# Fitting a minibinder to 6-phosphofructokinase

An arginine projecting from an alanine-rich helix was the landmark of this site on 6-phosphofructokinase from Bacteroidota. It offered a positive charge and hydrogen-bond donors directly beside a nonpolar surface.

Target sequence: MSNIKKIAVLTSGGDAPGMNAGIRAVVRAGIYNNLEVFGVRRGYDGLVNGEIIPMDAKSVANIIQRGGTILKTARSEAFKTIEGRKQAYENLRSHGIDAMVVIGGDGTFTGASKFIEEFDFPIIGLPGTIDNDWPAQTSLLAMIQPLIQLSKP

Starting minibinder, 89 residues: EPELPELELTEEMTADEIIQKAAENRFTYPVENPDGSTEEYELFNEDFIKQYRIIKAFLTVENFIELIREDIENFREFIEEIREERRRQ

The predicted pose of the binder on its target:
């Protein structure tokens, strides 16, 4: 298992209620578990174009009161190609990022699955609507825990 | 001037009890626009509660209490910033 110290988070797909809450949860959980956390602006398109920024507790203060997603989303035709996914991978590696959390829907998760297969890069998917009942919340926790566990001393 | 909740949170409480206390103390603060209309800003809205339900699994109860207290203070600052912006318009 790789030693995960830096993670990225992005939102993809249409704006959904609760995306800022998901972003905040990832950032604060990561920081409390001694991970460096980066935000990717404009989803997979920003990932291909290198729009990767560091995030801290202040980056996610008072964002829940705001609509949409502070990271924003954009479609990426480039990410549908192996060339675009290679560029995205290089951008992540240039920041030393070891894993990524993607927040979105089925299309977002399909893109992540291709990326995992091609680059052996861990990606955890969170649904953009995290106000689901207990079973869905349990699934989110199970998806995040492996990243947190790998980073512990 | 905004009246904020004074939550009695202790490390002897479970995370779920702490979340319930926050949920029971939602506040809505109206801020007037120059045209006389009102926008409402909520502390501990549904999205806050959802986020807390996720994040509780990754924090100690002490750190969770600190997070909630930080959210209360940040909200006070957020409201003051909005009110200042409206005065300039």
């Amino acid at each position: 298992m790789s030693n995960i110290k830096k993670i990225a988070v992005l939102t993809s797909g249409g704006d959904a209620p609760g995306m800022n809450a998901g972003i905040r949860a990832v950032v604060r959980a990561g920081i409390y578990n001694n991970l460096e956390v980066f935000g990717v602006r404009r989803g997979y398109d920003g990932l291909v174009n290198g729009e990767i920024i560091p995030m801290d507790a202040k980056s996610v203060a008072n964002i829940i009161q705001r609509g949409g997603t502070i990271l924003k989303t954009a479609r990426s035709e480039a990410f549908k190609t192996i060339e675009g996914r290679k560029q995205a991978y290089e951008n992540l590696r240039s920041h030393g990022i070891d894993a990524m959390v993607v927040i979105g829907g089925d299309g977002t998760f399909t893109g992540a699955s291709k990326f995992i297969e091609e680059f052996d890069f861990p990606i955890i998917g969170l649904p953009g609507t995290i106000d689901n009942d207990w079973p869905a919340q349990t699934s989110l926790l199970a998806m995040i825990q492996p990243l947190i566990q790998l980073s512990k001393p | 001037e905004p009246e904020l909740p004074e939550l009695e949170l202790t490390e002897e409480m479970t995370a779920d009890e702490i979340i319930q206390k926050a949920a029971e103390n939602r506040f809505t603060y109206p801020v007037e626009n120059p045209d006389g209309s009102t926008e409402e800003y909520e502390l501990f809205n549904e999205d806050f509660i959802k986020q807390y339900r996720i994040i509780k699994a990754f924090l100690t109860v002490e750190n969770f209490i600190e997070l909630i207290r930080e959210d209360i203070e940040n909200f006070r600052e957020f409201i003051e910033e909005i009110r200042e912006e409206r005065r300039r318009q």

All structures and all effects of mutation described here were inferred from computational predictions, not measured.

The arginine, target R24, initially met Q51 from the binder's second helix and D71 from its third. Each mutant was made from the best binder so far, called the baseline, and compared with it.

## 1. Mutant F48M+Q51A+D71Y

The predicted effect of F48M+Q51A+D71Y on binding was strongly negative. In the baseline, binder F48 lay against target I64 and Q65, while binder Q51 hydrogen-bonded to target R24 and binder D71 formed a salt bridge with it. The mutant could not be placed reliably. Removing these polar partners of the arginine was a plausible cause, although no mutation was tested separately.

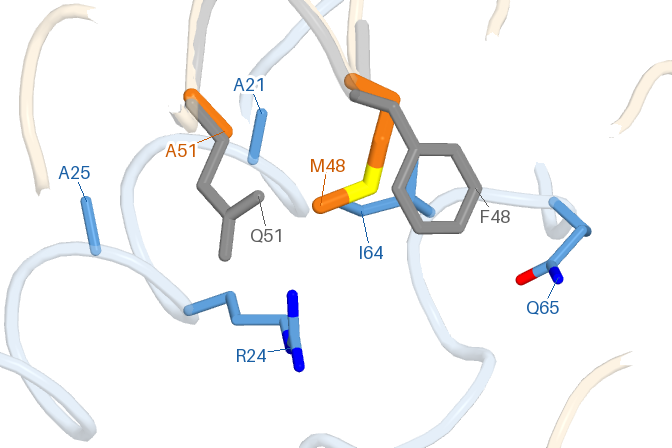
Q51A and F48M overlaid on the baseline pose near target R24, I64 and Q65, with old side chains gray, new ones orange and target residues blue. In every panel, a dashed line is a polar contact in that particular model; some don't hold up in repeat predictions, and the text doesn't count them.

## 2. Mutant Q51M+R53A+F58D

Carrying Q51M+R53A+F58D, the binder was improved in predicted binding relative to the baseline. In the second helix, F58 had rested on a largely hydrophobic patch including target L141, I144 and I148. Aspartate instead hydrogen-bonded to target S139 and the backbone of L140 and L141, keeping the backbone bond to target N33. Backbone amides near the start of a helix often suit a carboxylate.

Binder M51 lost the hydrogen bond to target R24 but added packing on A25, and binder position 53 stayed peripheral. Credit could not be divided among the mutations, and all three entered the baseline.

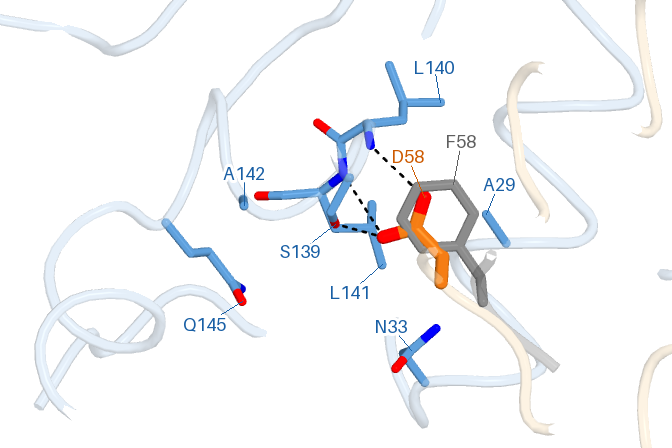
F58D beside target N33, S139, L140 and L141.

## 3. Mutant N45M+N74H+F78H

N45M+N74H+F78H was likely a major setback. In the third helix, N74 had made a backbone hydrogen bond with target N62, and binder F78 had covered target N62 and Q65. The binder's loop residue N45 only grazed target I64. No dependable complex emerged, perhaps because the histidines fitted this target loop poorly, and the baseline stood.

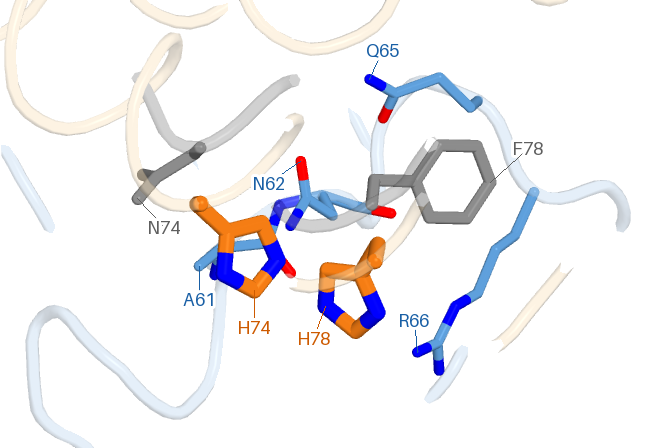
F78H and N74H overlaid on the baseline pose near target N62 and Q65.

## 4. Mutant E70Q

With E70Q, the binder's predicted affinity fell sharply. E70, in the third helix, had formed a salt bridge with target R28, and the mutant had no convincing placement. Because glutamine preserves the size of glutamate but lacks its charge, the result suggested that the charge mattered. Glutamate was retained.

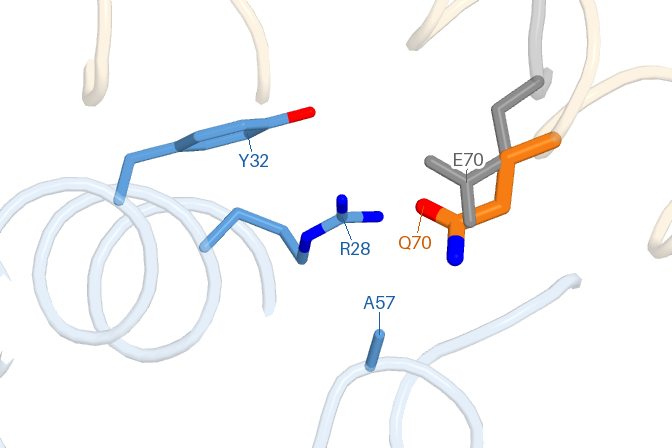
E70Q overlaid on the baseline pose near target R28 and Y32.

## 5. Mutant I49M+A53L+E70Q

The computed effect of I49M+A53L+E70Q on binding was strongly negative. Here the complex could be modelled, and binder Q70 made a hydrogen bond to target R28 in place of the salt bridge. In the second helix, position 49 still had no consistent contact, and position 53 still only brushed target W134. Binder D47 gained packing on target I64, while binder F48 lost target Q65. Since E70Q was damaging alone, it could have explained the decline. None of the mutations was kept.

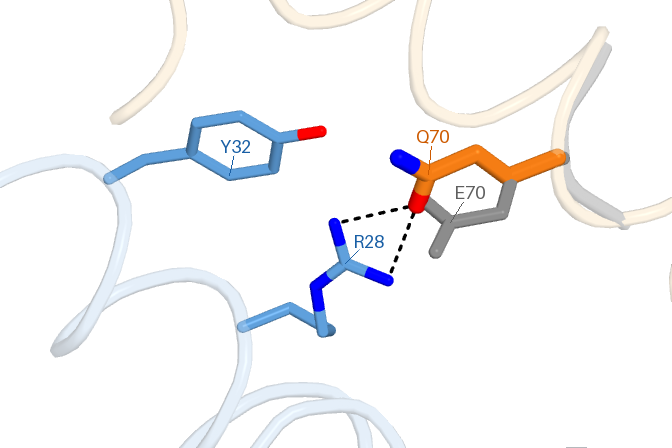
E70Q beside target R28 and Y32.

## 6. Mutant D47A+K50M+I55A

Carrying D47A+K50M+I55A, the binder was predicted to bind better than the baseline. All three positions lay in the second helix. Binder K50 had contacted target I130 and D131, hydrogen-bonding to the backbone of the former, whereas methionine lay against target W134. Binder A55 kept target A25 but no longer reached A29, and binder position 47 remained marginal. Elsewhere, binder M51 gained target R28 and binder I54 lost target I130.

Methionine suits an aromatic neighbor, and alanine may have let the helices sit more comfortably together, but neither idea was tested alone. This mutant became the baseline.

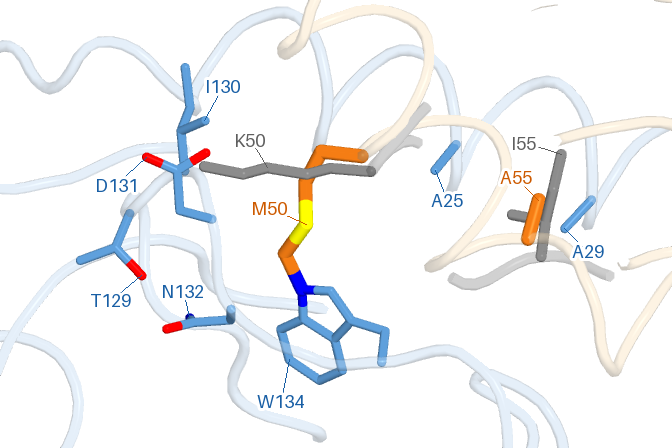
K50M and I55A near target A25, A29, I130, D131 and W134.

## 7. Mutant E42M

E42M was likely a setback. At this position in the binder's second strand, glutamate and methionine alike scarcely reached target Q65. The contacts did not explain the result, and E42 stayed.

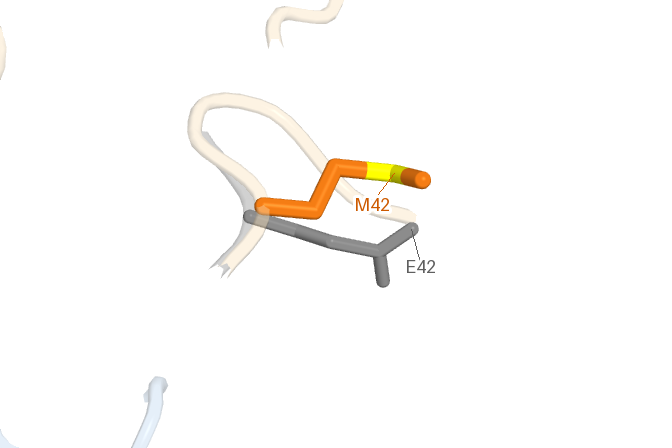
E42M, with no target residue near enough to be drawn.

## 8. Mutant A53S+L67A+D71A

When the binder was modified by A53S+L67A+D71A, its expected affinity fell steeply. Its third helix had laid L67 against target R28 and Y32 and paired binder D71 with target R24. Binder A53 had hardly touched the target. The mutant's position was uncertain, but shortening the leucine and aspartate probably cost both packing and charge pairing. The baseline was unchanged.

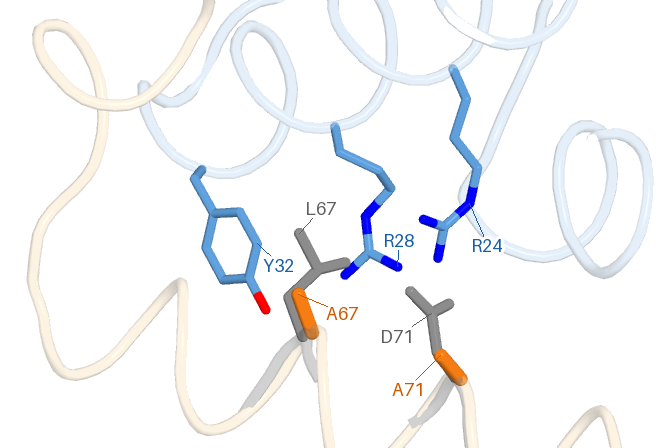
L67A and D71A overlaid on the baseline pose near target R24, R28 and Y32.

## 9. Mutant F75Q

The modelled effect of F75Q on binding was strongly negative. The third helix had pressed F75 against target Q65, and no reliable arrangement was found with glutamine. Even a polar target residue can offer a flat face for packing, which the ring may have exploited. It may also have supported the binder's own fold. F75 was kept.

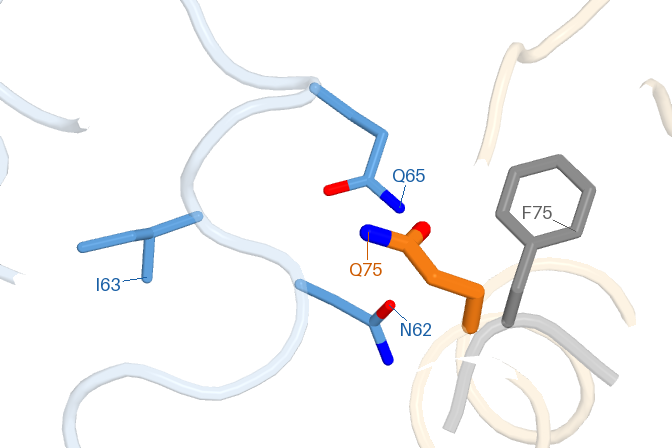
F75Q overlaid on the baseline pose near target N62, I63 and Q65.

## 10. Mutant M51Q

Carrying M51Q, the binder was improved in predicted binding. This return to the starting residue preserved packing on target A21, R24, A25 and I64, gave up contact with R28, and restored the hydrogen bond to R24. Binder E70 also gained a salt bridge to target R24, while binder F48 lost target Q65.

Glutamine apparently filled much the same space as methionine while also satisfying the arginine, so the second mutant had probably advanced despite Q51M. Q51 joined the baseline.

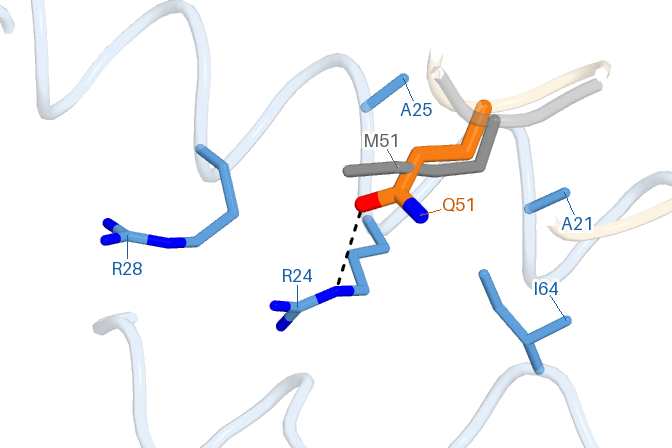
M51Q among target A21, R24, A25, R28 and I64.

## 11. Mutant A57G+D58L+N63E

A57G+D58L+N63E was likely a severe setback. At the end of the second helix, glycine lost alanine's packing on target S139. Leucine contacted target A29, L141 and I144 but forfeited aspartate's hydrogen bonds to S139, L140 and L141. Binder position 63 still lay against target Y32. Either the missing bonds or glycine's tendency to loosen a helix could have contributed, and the mutant was discarded.

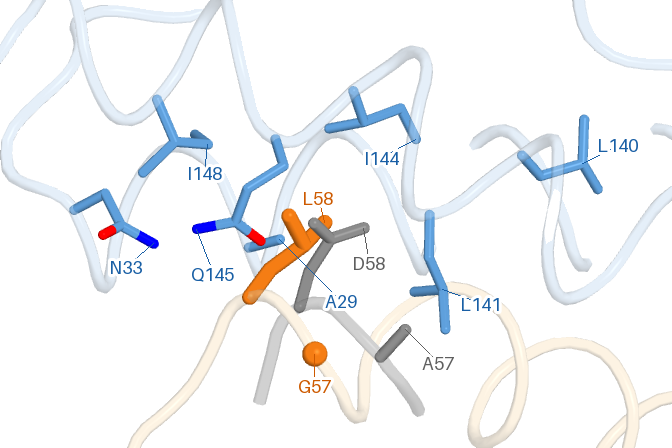
D58L and A57G near target A29, L140, L141 and I144.

## 12. Mutant D58L

With D58L alone, computed affinity again fell sharply. Leucine kept the backbone bond to target N33 and rested on A29, I144, Q145 and I148, much as the original phenylalanine had. Binder M50, I54 and L59 also gained packing. These additions apparently could not replace the hydrogen bonds to target S139, L140 and L141, which supported a role for F58D in the earlier gain. D58 remained.

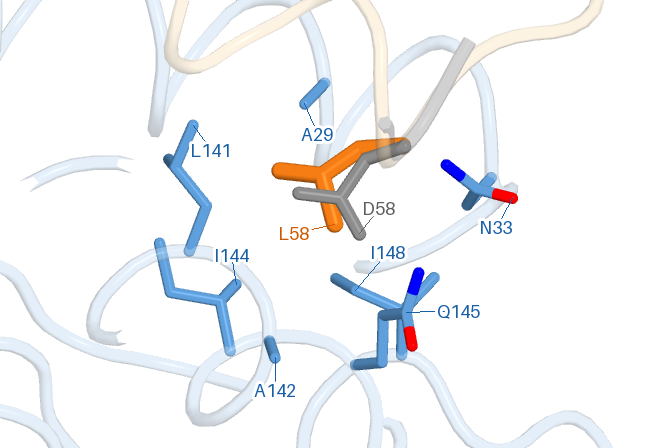
D58L beside target A29, N33, I144, Q145 and I148.

## 13. Mutant Y41F+E66D+F78I

The predicted effect of Y41F+E66D+F78I on binding was strongly negative. Binder Y41, in the second strand, had only skimmed target Q65. In the third helix, E66 had leaned on target Y32, and binder F78 on target N62 and Q65. The mutant gave no trustworthy complex. A shorter acid or the loss of the ring at position 78 might have been responsible, and the baseline stood.

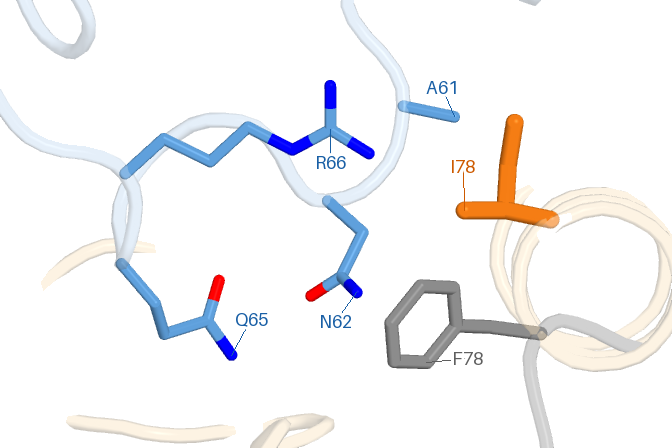
F78I near target A61, N62, Q65 and R66.

## 14. Mutant Q51R

Carrying Q51R, the binder was greatly impaired in predicted binding. Glutamine had fitted among target A21, A25 and I64 while hydrogen-bonding to R24. The new contacts could not be established, but arginine probably crowded this space and brought like charges together. Q51 was retained.

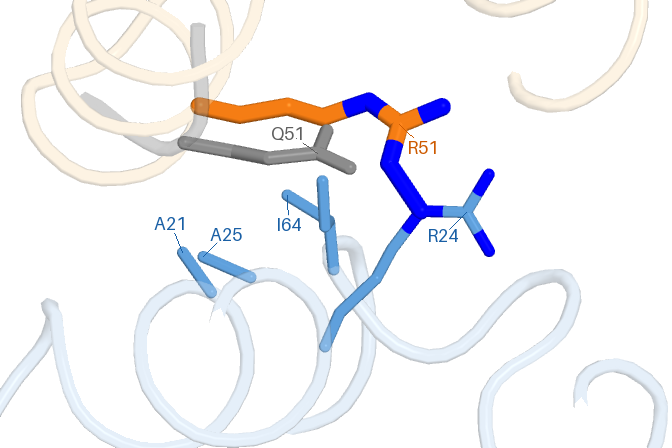
Q51R near target A21, R24, A25 and I64.

## 15. Mutant A47Y+A57L+E70K

A47Y+A57L+E70K was likely a large setback. Binder A47 had sat just at the reach of target A21, I64 and I130, and binder A57 against target S139. Binder E70 had bridged target R24 and R28. No credible binding arrangement remained. Reversing the charge beside the arginines was a natural suspect, given E70Q, though the enlarged side chains could also have clashed. Nothing was carried forward.

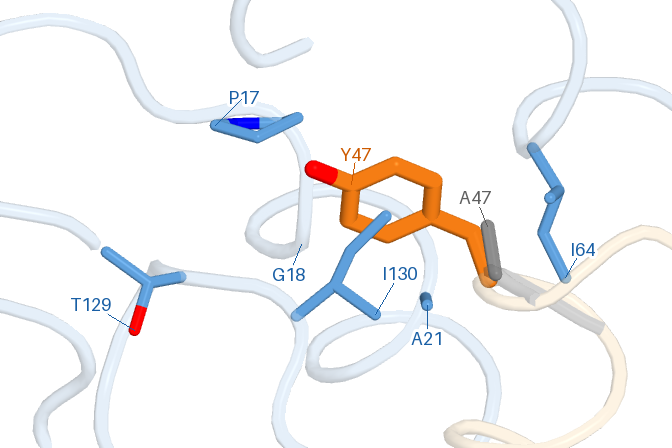
A47Y overlaid on the baseline pose near target G18, A21, I64 and I130.

## 16. Mutant A47I+F48W+F78Q

Once the binder was modified by A47I+F48W+F78Q, its modelled affinity fell far below that of the baseline. Binder F48 had contacted target I64, with binder A47 close by, and binder F78 had covered target N62 and Q65. The mutant could not be positioned with confidence. Added bulk in the second helix and the missing ring in the third were both possible causes, and the baseline was kept.

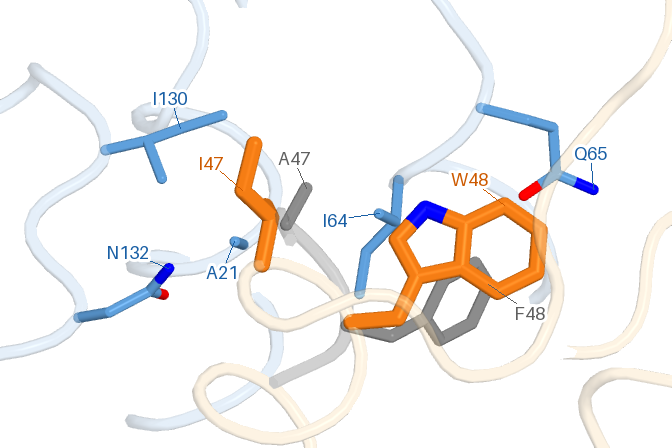
A47I and F48W overlaid on the baseline pose near target A21, I64, Q65 and I130.

## The final design and the target's preferences

The best design was the tenth mutant, which differed from the start by D47A+K50M+R53A+I55A+F58D. It was predicted to bind far better than the starting design, with a confidently modelled interface.

Final sequence: EPELPELELTEEMTADEIIQKAAENRFTYPVENPDGSTEEYELFNEAFIMQYAIAKADLTVENFIELIREDIENFREFIEEIREERRRQ

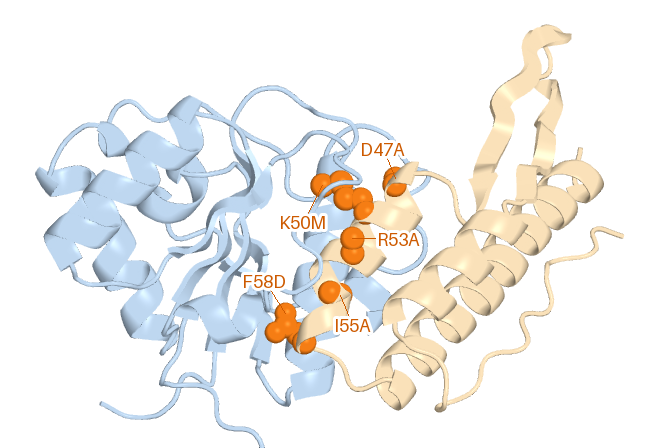
The final complex, with the target pale blue, the binder pale orange and side chains that differ from the start as orange spheres.

The predictions favored well-placed polar groups at the main anchors. Binder position 51 did best with glutamine, hydrogen-bonded to target R24. Binder position 58 did best with aspartate, engaging target S139 and the backbone of L140 and L141. Binder position 70 called for a negative charge facing target R24 and R28. Binder D71 appeared to reinforce that pairing, although it was only changed alongside other residues.

Around these anchors, the favored design laid binder F48, F75 and F78 over the target loop containing N62, I64 and Q65, with only F75 tested alone. Binder M50, I54, A55, A57 and L67 supplied further nonpolar packing, while binder L59, N63 and E66 surrounded target Y32. The predictions argued against neutralizing E70, placing positive charge beside the target's arginines, making F75 polar, or trading the hydrogen bonds of D58 for hydrophobic contact.